The starting design was a 67-residue minibinder that laid two helices against a largely helical surface of its target, an antitoxin SocA-like Panacea domain-containing protein from Ferroplasmaceae. All structures and binding effects described here were computed, and none was measured.

Target: MGKINGAIYVKYILSRYGPLPQKKLQKLTYLTEFEYVKKHGERLSDLSYKHYYYGPYSEDIPKIEDLDENIMVGERQEGGYIIKESEYINQDEEIDIPKKISNEIDSIIKKYSDKNGKELEVLADKTEPFLEAKNLNDKINLDDFAWYYKTINSEEFLKQIEKIDKDNSKNGVYGKHLIKDNSELEHLF

Starting design: RRERRRRLRRPFRRFLDKLEEKFKEKLYELVEEKGELSEEVVEKIVKQFKEFLEEFFEEKLEEFEKR

Predicted starting complex, target first:
């Protein structure tokens, strides 16, 4: 289902949730895709992310903004700091995105939409794919983590747990299965 | 040059540690009810649990690396 064009992904977020400071846009795109990867075991978009000075960052996003005539980048001043802000200015355009994907983005992003840029930075820095991209400019390998989350959430993995549980029941451990389904594992992610 | 194995083993070990805690909680609930599970038996069961899952993960990781 997933893996939409990164330009469509960025456009959707800006059209629905913008205008946004560029730093917040960076964190929202990353966090939303991370959660999608964790839940579905597949990429949401083809964006490339890397470890940068303030956490996860995609160089693709500025390039997408430069190429789309409907994305405007402006500057405003806040407390002596210059804030670059992105806005999608064509509110009449229907974005060509599968409904299931847009619904999933909306569902995920609600967890983050009320948080400020610093709160989002803290959350993004705690994600497992970022933690494994330890050095400046290291690639954040969401494809590897898509495989990883798919593997540990799979029915095949649950069957391995059930096999261990069954073997211990035969050896005198109580006969109830200790871990019954993937829902009991949700809290571990 | 790719350290895919390290990159995926570390998060898996952390996941196993969390899963171990949940498994121990359930085992100790059995002890509290009526069970005669000693600390030694609990540790042995948990060790088998972790070893089995690690073996499965390593097998899948090896398959993934061949793609």

Arginines early in the binder's first helix paired with the target's E128, E132 and D144. Hydrophobic side chains from both helices covered a strip running from the target's W147 and Y148, past F157 and I161, to Y174, L178 and L188. Below, residues numbered above 100 belong to the target and the rest to the binder.

L8→F replaced a first-helix leucine that rested against D144, F145, W147 and Y148. The mutation was predicted to yield a far looser binder. F8 held no steady contact, the binder shifted, and R7 lost its packing with E132 and N141. The ring was probably too bulky for the site.

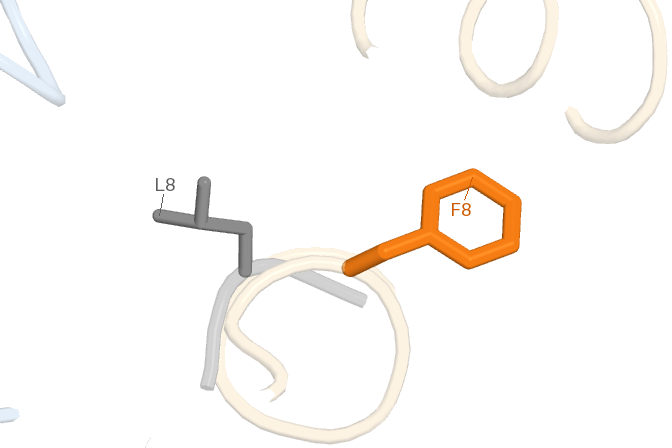
L8→F, with the old binder overlaid on the new pose and no target residue near enough to draw; close-ups show old side chains in gray, new ones in orange and target residues in blue. Each close-up shows one of several predicted models, with close polar atoms joined by dashes; the text follows the consensus of the predictions, so the two can differ.

F23→G removed a first-helix ring that lay against L178. This was expected to weaken binding greatly. The binder adopted a different pose, with G23 only grazing F157 and I161. Glycine offers no side chain to bury and tends to destabilize helices, and either could have contributed.

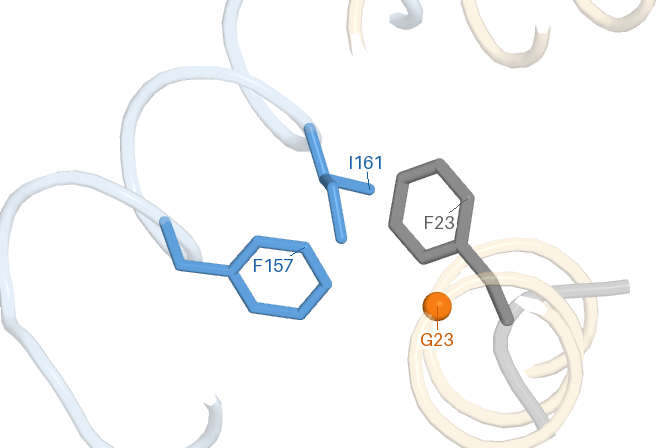
F23→G near the target's F157 and I161, with the old binder overlaid on the new pose.

G35→D altered a residue in the loop between the helices that had no lasting target contact. Predicted binding resembled that of the parent sequence, which was retained. D35 also stayed clear of the target, its charge presumably facing solvent.

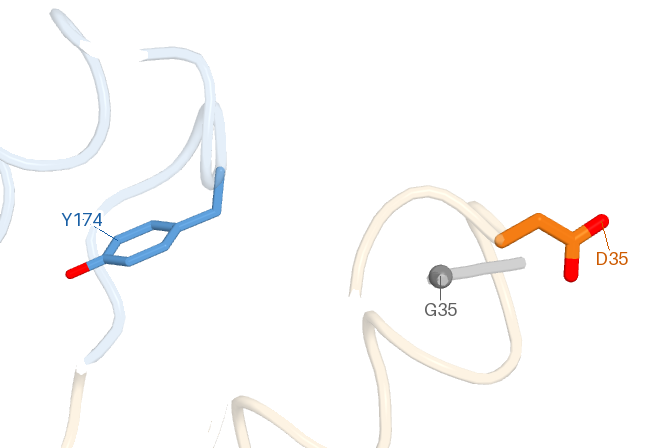
G35→D with the target's Y174.

F15→M exchanged a first-helix ring nestled among I152, F157, L188 and F189. The variant was modelled as a weaker binder than the parent sequence. M15 kept F157 and L188 but lost I152 and F189, suggesting that a slender chain could not span this broad hydrophobic patch.

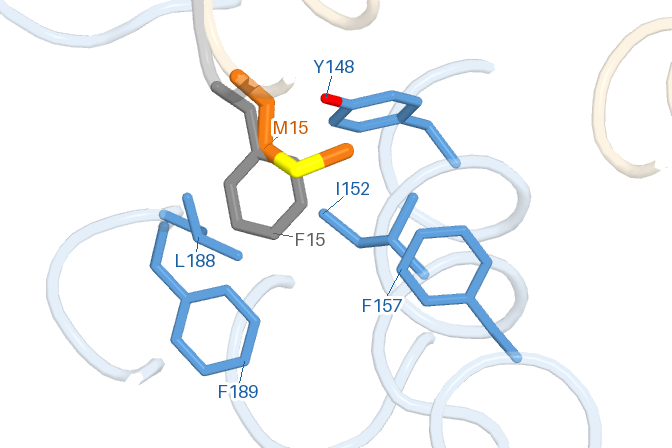
F15→M among the target's Y148, I152, F157, L188 and F189.

G35→F put an aromatic ring in place of the loop glycine that stood apart from the target. With this mutation, the binder was predicted to bind less strongly. F35 reached Y174, so the contacts did not explain the decline. Since aspartate was tolerated, bulk or greasiness seemed a likelier problem than the loss of glycine itself.

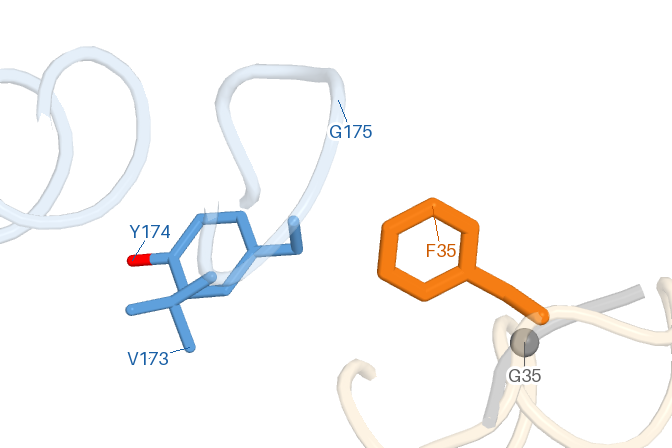
G35→F beside the target's V173, Y174 and G175.

L30→M changed a leucine late in the first helix that touched Y174 and L178. The resulting sequence was computed to bind more tightly and became the parent sequence. M30 kept both partners and added K176, perhaps because a longer, flexible chain could follow this target loop. Elsewhere, F23 gained I179 and Q48 met I164 and hydrogen-bonded to N168, while L53 lost I164.

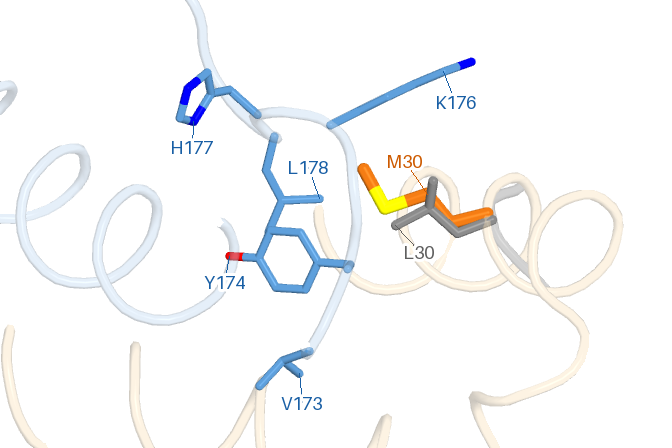
L30→M along the target's Y174, K176 and L178.

L19→F enlarged a mid-helix leucine that leaned on L188. Applied to the M30 parent, it gave a much looser binder in the prediction. F19 still touched L188, but L8 lost F145, F23 lost I179 and Q48 lost I164. The ring may have nudged the surrounding interface out of place.

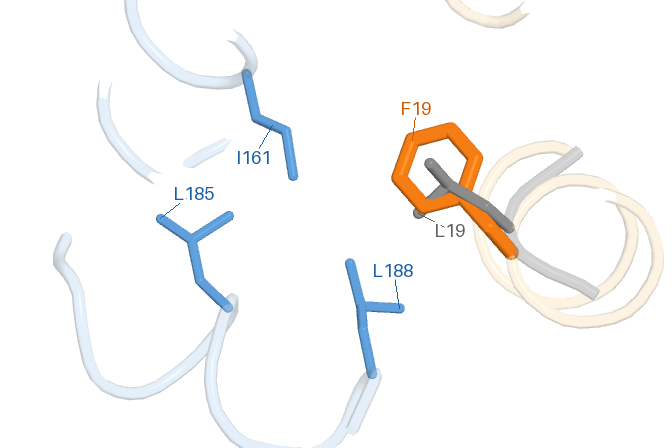
L19→F near the target's I161, L185 and L188.

F49→Y added a hydroxyl to a second-helix ring that, in the parent sequence, contacted I164, D165 and L178. It was expected to improve binding and was carried forward alongside M30. Y49 packed against I161, I164 and L178 and hydrogen-bonded to D165 and Y174. Tyrosine plausibly suited a hydrophobic site with polar groups at its rim. L19 also gained I179 and F23 gained I161, although I45 left V173 and the Q48 bond to N168 disappeared.

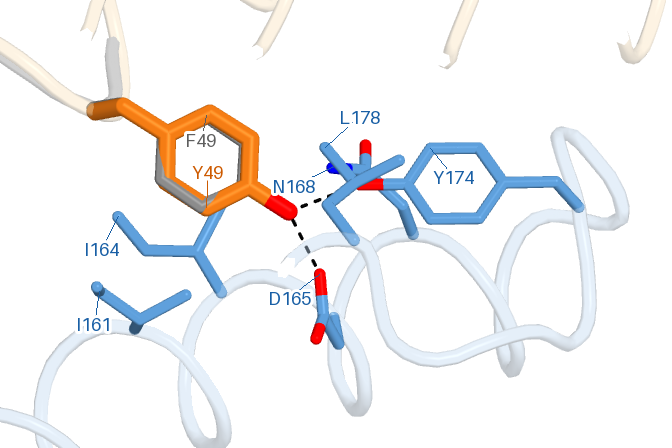
F49→Y among the target's I161, I164, D165, Y174 and L178.

L19→F was then made in the M30 + Y49 parent, where the leucine touched both I179 and L188. Computed binding trailed far behind that of the parent sequence. F19 traded those partners for L185, while F15 lost I152, F23 lost I161 and L27 lost Y174. In both backgrounds, the extra bulk appeared to disturb other residues' packing.

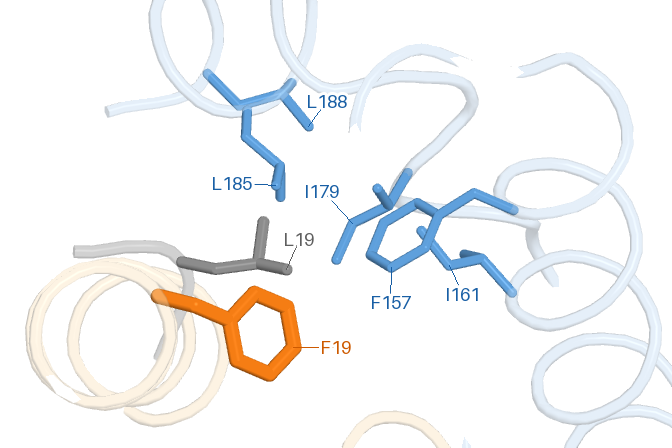
L19→F amid the target's I161, I179, L185 and L188.

Y49→V shortened the side chain that lay on I161, I164 and L178 and bonded to D165 and Y174. This variant was a weaker predicted binder than the parent sequence. V49 reached only I164 and made neither hydrogen bond. The comparison among F, Y and V suggested that both the ring's reach and its hydroxyl helped.

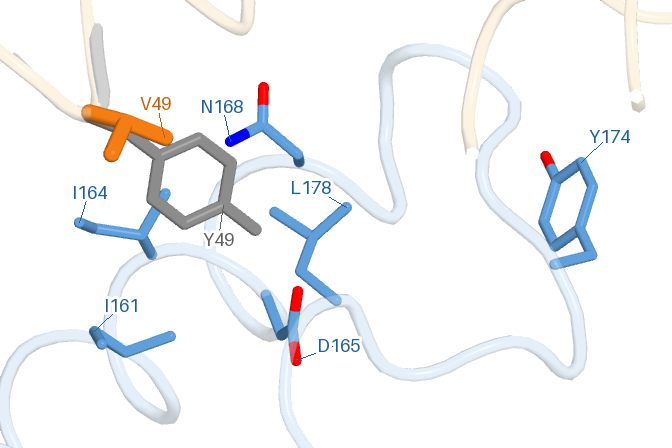
Y49→V with the target's I161, I164, D165, Y174 and L178.

L53→E introduced a charge where a second-helix leucine sat on F157 and I161. Bearing it, the binder was expected to bind much less strongly. E53 formed no stable contact, probably because these nonpolar neighbours offered a carboxylate nothing in exchange for its water.

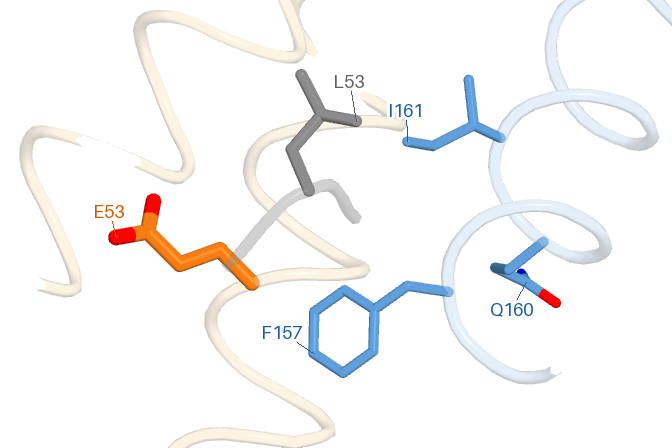
L53→E facing the target's F157, Q160 and I161.

R10→Y replaced a first-helix arginine that formed a salt bridge with E132 while lying near the like-charged K134. The sequence containing it bound far more loosely in the model. Y10 merely brushed K134 and lost E132 altogether. The ion pair was apparently worth more than any relief from repulsion.

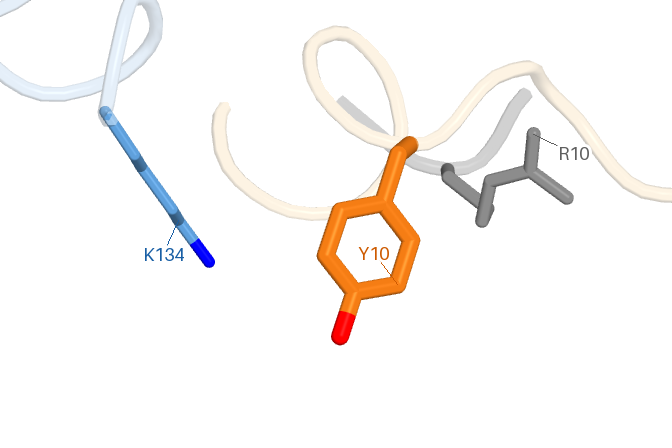
R10→Y near the target's K134, with the old binder overlaid on the new pose.

L61→Y swapped a leucine late in the second helix that rested on W147. The predicted result was a far looser binder. Y61 still touched W147, but R4 lost its salt bridge to D144 and R7 its packing against E132. The larger ring may have displaced the start of the first helix.

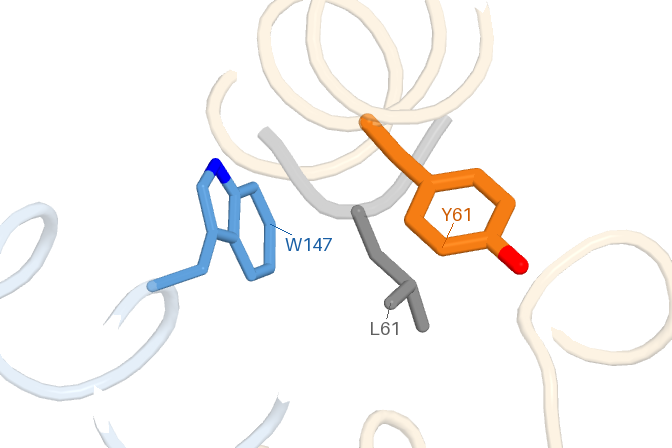
L61→Y against the target's W147.

K18→V replaced a first-helix lysine that lay along L188 and hydrogen-bonded to its backbone. The mutation was expected to weaken binding. V18 preserved the packing, but its side chain could not form the bond, a likely cause of the decline. L19 also lost I179.

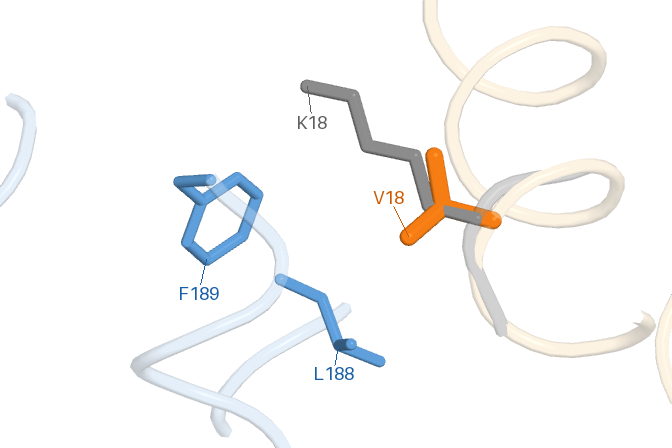
K18→V beside the target's L188 and F189.

F64→R placed a positive charge near the end of the second helix, where the ring had contacted D144 and W147. Modelled binding fell well short of that of the parent sequence. R64 kept both contacts and formed a salt bridge with D144, but R4 lost its own bridge to D144 and R7 lost its packing against E132. The new arginine seemed to compete for an acid that already had partners.

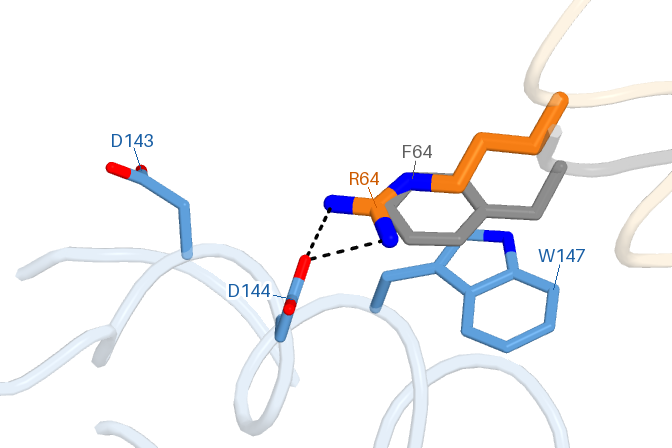
F64→R with the target's D143, D144 and W147.

The best design overall was L30→M + F49→Y, predicted to bind better than the start through a confidently modelled interface.

Final design: RRERRRRLRRPFRRFLDKLEEKFKEKLYEMVEEKGELSEEVVEKIVKQYKEFLEEFFEEKLEEFEKR

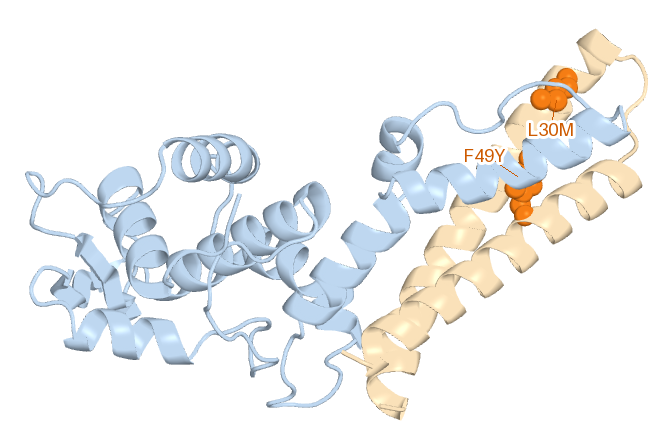
The final complex, with the target in pale blue, the binder in pale orange and the side chains that differ from the start as orange spheres.

For this target, the predictions favored a hydrophobic binder face with closely matched side-chain sizes: leucines at 8, 19, 53 and 61, and phenylalanines at 15, 23 and 64. Near the target's Y174 and L178, they favored flexible methionine at 30 and tyrosine at 49, whose hydroxyl could reach D165 and Y174. At the edges, they favored keeping R10 paired with E132, K18 bonded to the L188 backbone, and R4 and R7, neither mutated directly, paired with D144. Loop position 35 accepted glycine or aspartate. The predictions disfavored aromatic rings at 8, 10, 19, 35 and 61, smaller residues at 15, 18, 23 and 49, an acid against F157 and I161, and a further arginine competing for D144.